# Mutating an antibody Fv against a Novosphingobium histidine kinase

The surface covered by the binder was helical, with charged and polar side chains interspersed among a few aliphatic ones. It belonged to the nitrogen fixation/metabolism regulation signal transduction histidine kinase of Novosphingobium, of which the sequence below may be one domain.

Target: MLPRELLHELKQPLNVIRLATDNIRVRILPLLESGEAGYLEAKLDRIERQIHRAARLWDNGGDSAEPVAPDGHKPL

Starting antibody Fv: VH: EVQLVQSGAEVKKPGESLKISCKGSGYDFTNYAIHWVRQAPGQRLEWMGSIHISIRIPAYNQKFKDRFVFSLDTSVSTAYLQISSLKAEDTAVYYCARNDLGYMGYWGQGTTVTVSS VL: DIQMTQSPSSVSASVGDRVTITCSASQGIGDRLNWYQQKPGKAPKLLIYHADFLQSGVPSRFSGSGSGTDFTLTISSLQPEDFATYYCQYQSVLSVTFGGGTKLEIK

The predicted pose of the binder on its target:
Amino acid sequence: MLPRELLHELKQPLNVIRLATDNIRVRILPLLESGEAGYLEAKLDRIERQIHRAARLWDNGGDSAEPVAPDGHKPL
Amino acid sequence: EVQLVQSGAEVKKPGESLKISCKGSGYDFTNYAIHWVRQAPGQRLEWMGSIHISIRIPAYNQKFKDRFVFSLDTSVSTAYLQISSLKAEDTAVYYCARNDLGYMGYWGQGTTVTVSS
Amino acid sequence: DIQMTQSPSSVSASVGDRVTITCSASQGIGDRLNWYQQKPGKAPKLLIYHADFLQSGVPSRFSGSGSGTDFTLTISSLQPEDFATYYCQYQSVLSVTFGGGTKLEIK
């Protein structure tokens, strides 16, 4: 079992991952044709949701219940 | 504990310049972007822009692209806002805030800037 | 640019009341909507992130709902310390827009 302080420190890697996906949105999506851009954007949105889900689990002390996505889509 | 500490209040005349500092502590400064937010007296919060430290992508609100410059000194974990050619309408409280996962989780205390002749 | 319309601009209510504040985006923004509380002379404080997730340390009487274009902040039982101005905020990687604010006054 990890100390609570260490669990809070683990959120920093999630923010680093989010920054990387943000960079991809800004730098790569504008270079793609619309079909490819739509596909990549959908994947980046899914990654973003998983990052948020992981951070939420740490805020709630590790409750592993599977949430319904806010927009009604289920994560896969 | 995560803290953002800003430099003190400024009283300036039109045409002068200033530089506001925002020092982060209690976290790895290079893992988070910093936002700048302005609030004129009695007005709403107004986003000025952000700077991403690790990917070096500044984003300016177009309203603030001219006289406002964001910069960093990572060796002292500090972000800076420089305002040149100050105008009376620049009178406001200026906040820095840390970007978390798409929200501003931690805010500086604000820097009050008064520009008057 | 995405515009955020927040209503009402002010509300006066009594301790124990249920208070609802709404925020509308000019186009769909998914769940990229946050809520902040600001007391006079203080920096804003995050209440709700990603439309409906409560920030740690925020009382459970605060809740958020909505997605797409229409969002709601609810205080289920107003307390004296809830006297403040409330802001909604859209945030993407390149663009941030705050609503006009709602001033909540206690009768």

Structures and outcomes were computed rather than measured, each change in binding reflecting how a structure predictor rated the variant's interface. The prefixes H: and L: mark the binder's heavy and light chains, each numbered sequentially, and unprefixed residues belong to the target. A script chose the mutations and applied them to the incumbent, the best design so far.

In the starting model, the heavy chain lay along the target from Gln12 to Arg27, with H:Leu101 also reaching Ile51. The light chain met Asp22, Val26 and the stretch from Glu48 to Asp59.

## Design 1: H:Leu101 to Arg, L:Asp31 to Glu

Changing H:Leu101 to Arg and L:Asp31 to Glu was predicted to impair binding severely. In CDR-H3, the leucine had packed against Asn15, Arg18 and Ile51, while L:Asp31 in CDR-L1 had no stable partner. The variant could not be placed with confidence. A positive charge beside Arg18 may have been unfavorable, although the mutations were not separated.

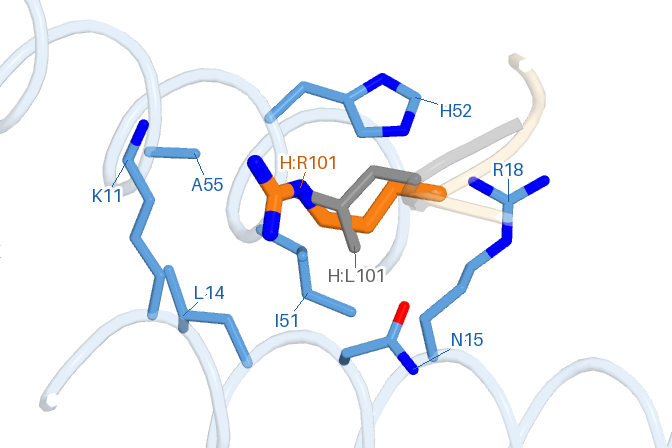
H:Leu101 to Arg is overlaid on the earlier pose near Asn15, Arg18 and Ile51, with the old side chain gray, the new one orange and target residues blue. Only one of the repeated predictions is pictured each time, with dashes for its possible hydrogen bonds; the text goes by what most predictions agree on, which may be fewer bonds.

## Design 2: H:Asp100 to Lys, L:Phe53 to Ile

With H:Asp100 changed to Lys and L:Phe53 to Ile, predicted binding was far weaker. The CDR-H3 aspartate had only grazed Asn15, and the CDR-L2 phenylalanine had rested on Arg56. No reliable pose emerged, leaving unresolved whether the charge reversal, the lost ring or both were responsible.

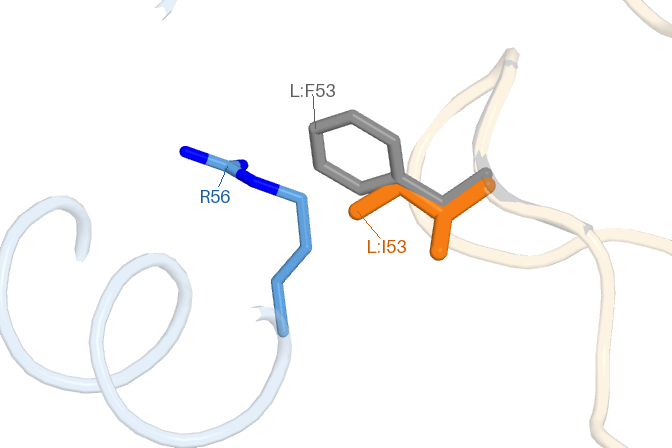
L:Phe53 to Ile is superimposed on the earlier pose beside Arg56.

## Design 3: H:Asp28 to Thr, L:Leu94 to Phe

The design combining H:Asp28 to Thr with L:Leu94 to Phe was superior by the score and became the incumbent. In CDR-H1, threonine kept the backbone hydrogen bond to Gln12, which needs no particular side chain. In CDR-L3, phenylalanine lay against Val26 as leucine had. These unchanged partners did not explain the gain, though a ring offers more nonpolar surface.

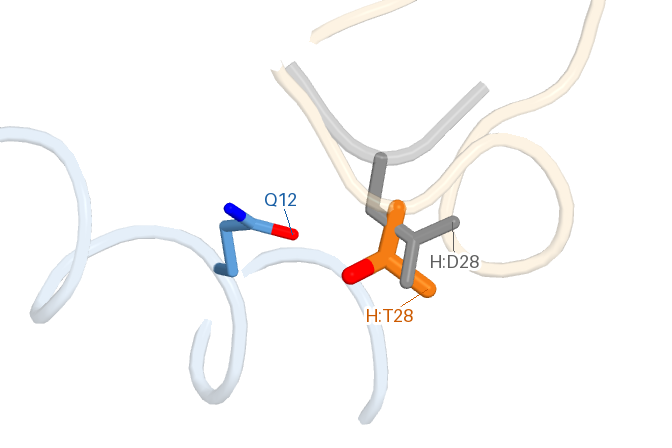
H:Asp28 to Thr is shown with Gln12.

## Design 4: L:Asp31 to Phe

Mutating L:Asp31 to Phe alone gave a design predicted to bind far more weakly. In the new incumbent, this aspartate formed a salt bridge with Arg56. Phenylalanine cannot pair with that charge, which plausibly explained why the variant found no dependable pose.

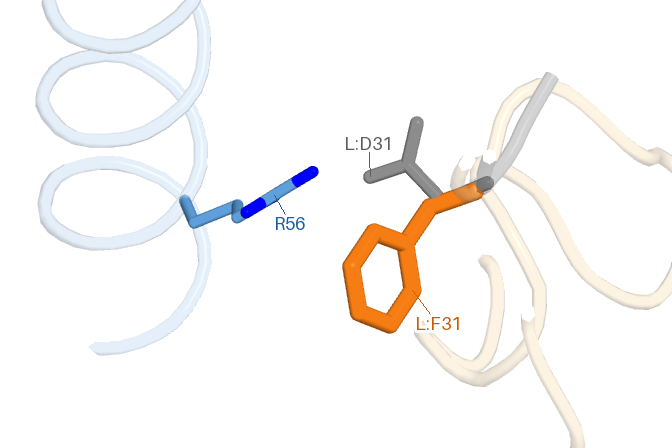
L:Asp31 to Phe is overlaid on the earlier pose next to Arg56.

## Design 5: H:His52 to Tyr

Changing H:His52 to Tyr left predicted binding essentially unchanged, and the incumbent stayed. The pose shifted, and this CDR-H2 position exchanged packing on Leu19 for Asp22 and Val26. H:Ser54 gained a hydrogen bond to Asn23 and H:Ile57 settled against Val26 and Arg27, but CDR-H1 lost hydrogen bonds to Gln12 and Asn15. Gains and losses apparently balanced.

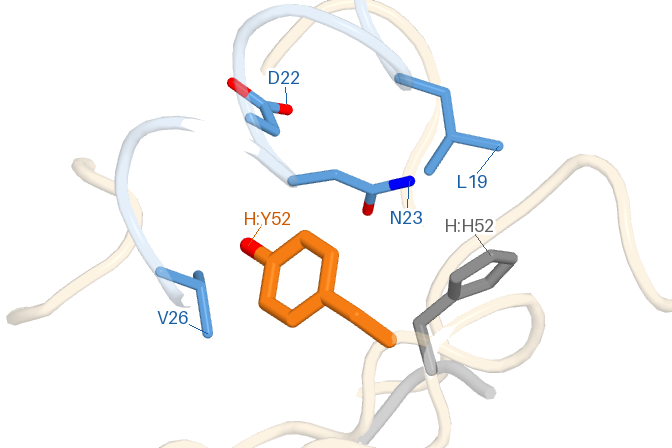
H:His52 to Tyr is shown near Leu19, Asp22 and Val26, with the old binder laid onto the new pose.

## Design 6: H:His52 to Tyr, H:Asp100 to Phe

Pairing H:His52 to Tyr with H:Asp100 to Phe was predicted to improve binding, and both were carried forward. The pose shifted again, bringing the tyrosine to Asp22 and Val26. Where aspartate had brushed Asn15, phenylalanine packed against Lys11 and Asn15. H:Tyr32 hydrogen-bonded to Gln12 in place of H:Thr28 and H:Asn31. Because the tyrosine alone had been neutral, the phenylalanine probably made the difference in this background, perhaps by covering the aliphatic stem of Lys11.

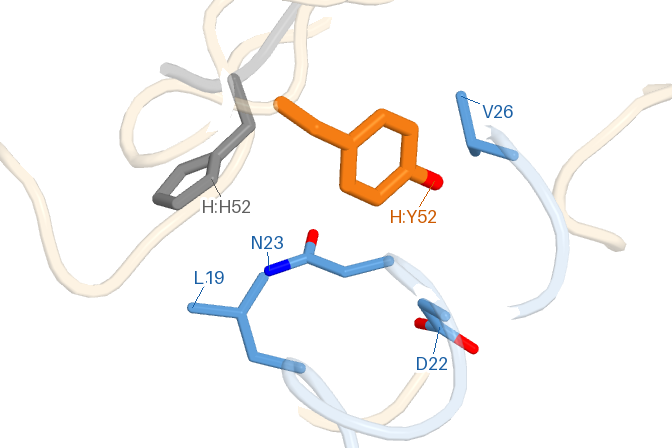
H:His52 to Tyr appears beside Asp22, Asn23 and Val26, with the old binder superimposed on the new pose.

## Design 7: L:Asp31 to Phe

On this incumbent, L:Asp31 to Phe was far inferior by the score. The aspartate now packed against and hydrogen-bonded to His52, besides pairing with Arg56. The variant again lacked a trustworthy pose, suggesting that a nonpolar ring could not replace a small acid between these polar partners.

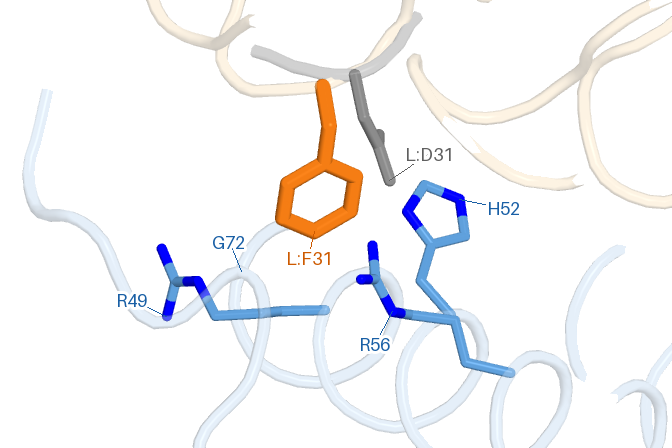
L:Asp31 to Phe is shown with Arg49, His52 and Arg56.

## Design 8: H:Leu101 to Asp, L:Arg32 to Tyr

Predicted binding was much weaker after changing H:Leu101 to Asp and L:Arg32 to Tyr. The leucine had packed against Leu14, Asn15 and Arg18, and the CDR-L1 arginine had formed salt bridges with Asp45 and Glu48 despite lying near Arg25. The binder adopted a different pose, with H:Asp101 hydrogen-bonded to Asn23 and L:Tyr32 on Leu19. Removing nonpolar packing and charge pairing together probably undermined the original arrangement.

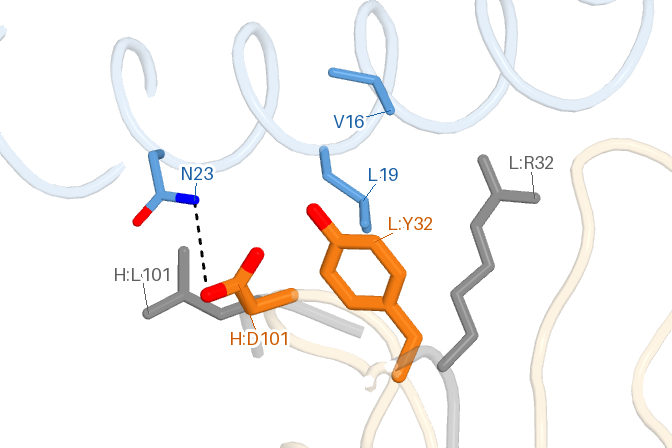
H:Leu101 to Asp and L:Arg32 to Tyr are shown with Val16, Leu19 and Asn23, the old binder laid onto the new pose.

## Design 9: H:Leu101 to Trp, H:Gly102 to Val

Together, H:Leu101 to Trp and H:Gly102 to Val were predicted to impair binding greatly. Besides its packing, the leucine had made backbone hydrogen bonds to Asn15 and Arg18, and the glycine had lightly touched Arg18. No confident placement was obtained. The added bulk may have crowded the site, or losing glycine may have distorted CDR-H3.

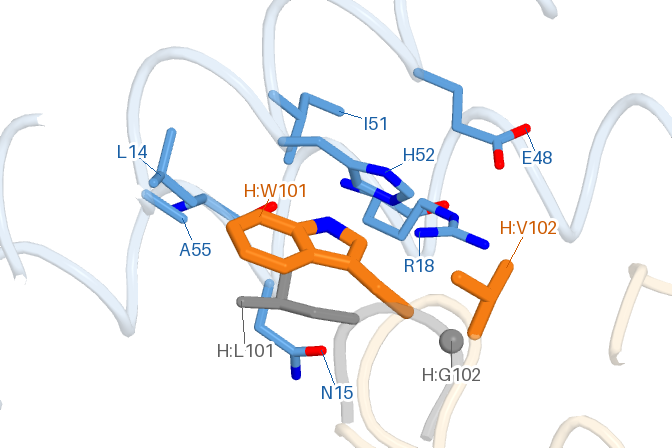
H:Leu101 to Trp and H:Gly102 to Val are overlaid on the earlier pose near Leu14, Asn15, Arg18 and Ile51.

## Design 10: H:Phe100 to Ala, L:Arg32 to Tyr

A design with H:Phe100 changed to Ala and L:Arg32 to Tyr was predicted to bind much more weakly. In a shifted pose, alanine only skimmed Asn15 where the ring had covered Lys11 and Asn15. Tyrosine found no lasting partner in place of the salt bridges to Asp45 and Glu48. Either loss could have contributed.

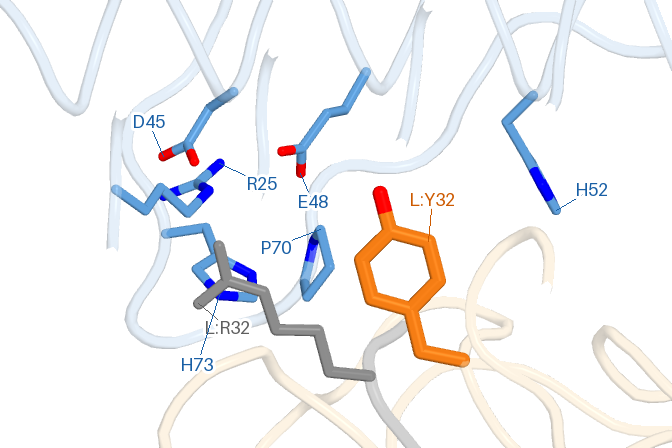
L:Arg32 to Tyr is shown with Arg25, Asp45 and Glu48.

## Design 11: L:Phe53 to Ile

On its own, L:Phe53 to Ile made predicted binding stronger and entered the incumbent. Both side chains packed against Arg56 and Asp59, so the contacts offered no clear explanation, though the smaller branched residue may have fitted better. The result cast suspicion on H:Lys100 in design 2, albeit in a different background.

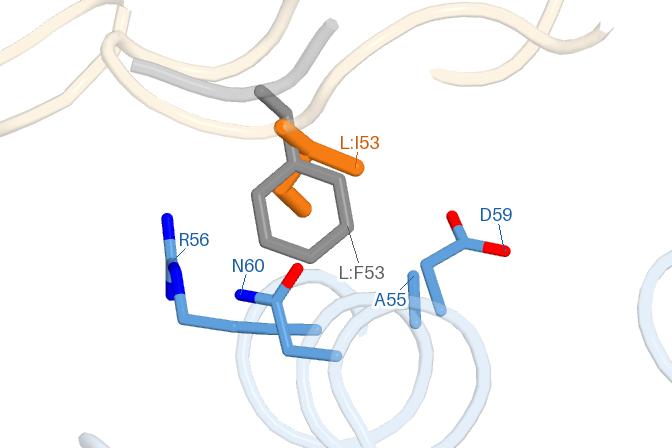
L:Phe53 to Ile is shown beside Ala55, Arg56 and Asp59.

## Design 12: H:Ile55 to Leu, L:Ser56 to Arg

The combination of H:Ile55 to Leu and L:Ser56 to Arg was markedly inferior by the score. In CDR-H2, leucine kept Asn23 but traded Val26 for Arg27. In CDR-L2, arginine packed against and hydrogen-bonded to His8, whereas serine had scarcely reached Arg4. Meanwhile H:Tyr52 left Val26 and gained Leu19, and H:Leu101 lost its backbone bond to Asn15. The new peripheral contact apparently did not offset these central losses.

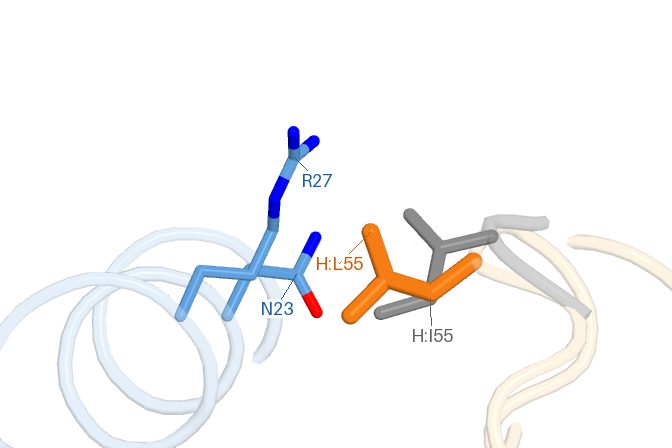
H:Ile55 to Leu is shown with Asn23 and Arg27, the old binder overlaid on the new pose.

## Design 13: H:Phe100 to Ser, L:Asp31 to Tyr

Changing H:Phe100 to Ser and L:Asp31 to Tyr made predicted binding far weaker. The phenylalanine had spanned Lys11, Gln12 and Asn15, but serine merely brushed Asn15 and Arg18. Tyrosine still packed on His52 and hydrogen-bonded to Glu48, but forfeited the Arg56 salt bridge. Hydrogen bonds from H:Leu101, L:Tyr49 and L:His50 also disappeared, suggesting that both chains had loosened.

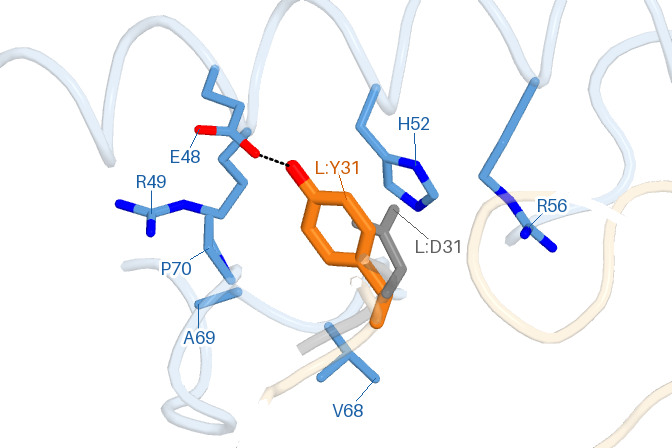
L:Asp31 to Tyr is shown among Glu48, His52 and Arg56.

## Design 14: H:Asn99 to Gln

With H:Asn99 changed to Gln, the Fv was predicted to bind more tightly and became the incumbent. The CDR-H3 asparagine had hardly reached Asp22, whereas glutamine, longer by a methylene, hydrogen-bonded to it. L:Ile53 also gained packing on Ala55. These additions seemingly outweighed the loss of packing and backbone bonding between H:Leu101 and Arg18.

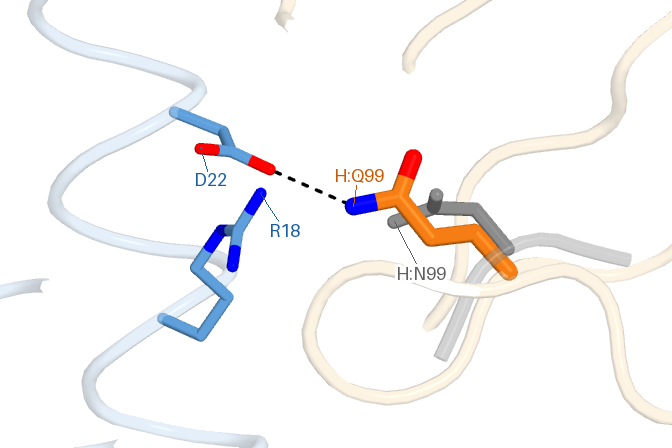
H:Asn99 to Gln is shown with Arg18 and Asp22.

## Design 15: H:Asn31 to Thr, H:Phe100 to Gln

Mutating H:Asn31 to Thr and H:Phe100 to Gln was predicted to impair binding substantially. The CDR-H1 position had only marginal contact before and after. Glutamine merely grazed Lys11 and Asn15, and H:Leu101 regained Arg18 but lost its backbone bond to Asn15. Loss of the ring's broad packing was the likelier cause, though it was not isolated.

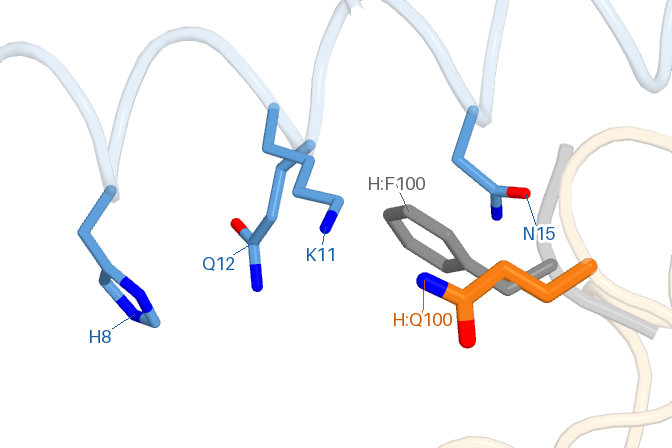
H:Phe100 to Gln is shown near Lys11, Gln12 and Asn15.

## Design 16: H:Tyr52 to Arg

The H:Tyr52 to Arg design was inferior by the score. Arginine kept the packing on Asp22 and added a salt bridge to it, but gave up Val26. Although H:Ile55 and L:Val93 gained packing nearby, an exposed ion pair was apparently worth less than a ring spanning both residues.

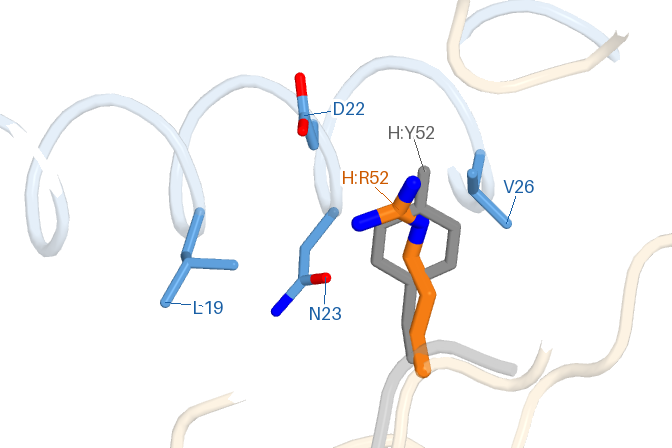
H:Tyr52 to Arg is shown beside Asp22 and Val26.

## Design 17: H:Phe100 to Ser, L:Gly30 to Ser

Predicted binding was much weaker with H:Phe100 changed to Ser and L:Gly30 to Ser. The small H:Ser100 left Lys11 and Gln12 uncovered and scarcely met Asn15. The CDR-L1 position had no persistent contact in either form, but neighboring L:Asp31 now lay near the like-charged Glu48. Both lost packing and repulsion may have mattered.

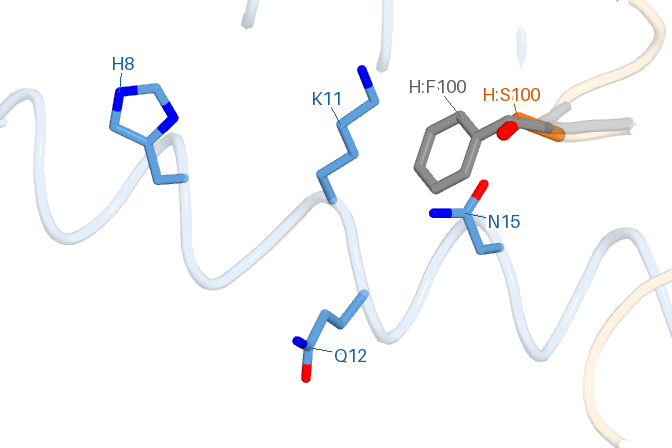
H:Phe100 to Ser is shown with Lys11, Gln12 and Asn15.

## Design 18: H:Ile55 to Leu

Alone, H:Ile55 to Leu gave a design predicted to bind more weakly. Both isomers packed on Asn23, and H:Tyr52 even gained a hydrogen bond to Asp22, so the contacts did not account for the decline. Together with design 12, it suggested that isoleucine's branching suited this loop better.

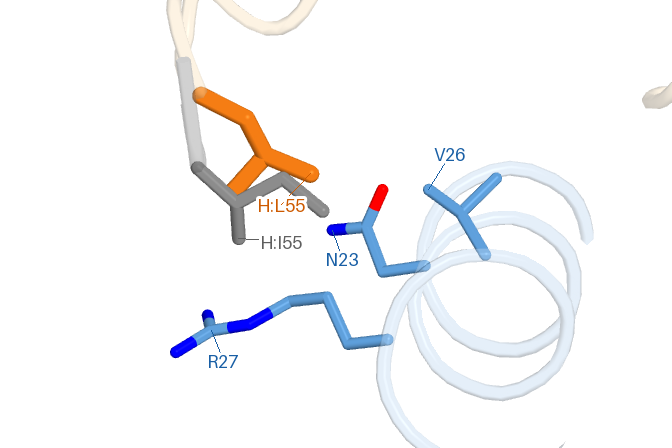
H:Ile55 to Leu is shown near Asn23, Val26 and Arg27.

## The final design and the target's preferences

Design 14 was the best overall, with a confidently modelled interface and far stronger predicted binding than the start. It carried H:Asp28 to Thr, H:His52 to Tyr, H:Asn99 to Gln, H:Asp100 to Phe, L:Phe53 to Ile and L:Leu94 to Phe.

Final Fv: VH: EVQLVQSGAEVKKPGESLKISCKGSGYTFTNYAIHWVRQAPGQRLEWMGSIYISIRIPAYNQKFKDRFVFSLDTSVSTAYLQISSLKAEDTAVYYCARQFLGYMGYWGQGTTVTVSS VL: DIQMTQSPSSVSASVGDRVTITCSASQGIGDRLNWYQQKPGKAPKLLIYHADILQSGVPSRFSGSGSGTDFTLTISSLQPEDFATYYCQYQSVFSVTFGGGTKLEIK

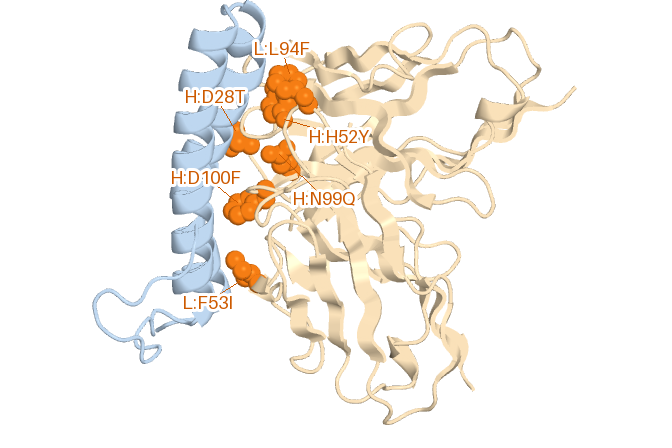
The final complex is shown with the target pale blue, the binder pale orange and side chains that differ from the start as orange spheres.

On the heavy chain, the predictions favored an aromatic ring at H:100 over Lys11, Gln12 and Asn15, with leucine at H:101 against Leu14 and Asn15. They also favored an amide at H:99 long enough to reach Asp22, tyrosine at H:52 across Asp22 and Val26 (alongside H:Phe100), and isoleucine at H:55 on Asn23.

On the light chain, they favored complementary charges, with aspartate at L:31 facing His52 and Arg56, and arginine at L:32 facing Asp45 and Glu48. Isoleucine at L:53 suited Ala55, Arg56 and Asp59, while phenylalanine at L:94, introduced together with H:Thr28, covered Arg25 and Val26.

Single mutations argued against phenylalanine at L:31, arginine at H:52 and leucine at H:55. With less certainty, since the evidence came from paired mutations, the predictions also disfavored small or polar residues at H:100, charged or bulkier residues at H:101, and tyrosine at L:31 or L:32.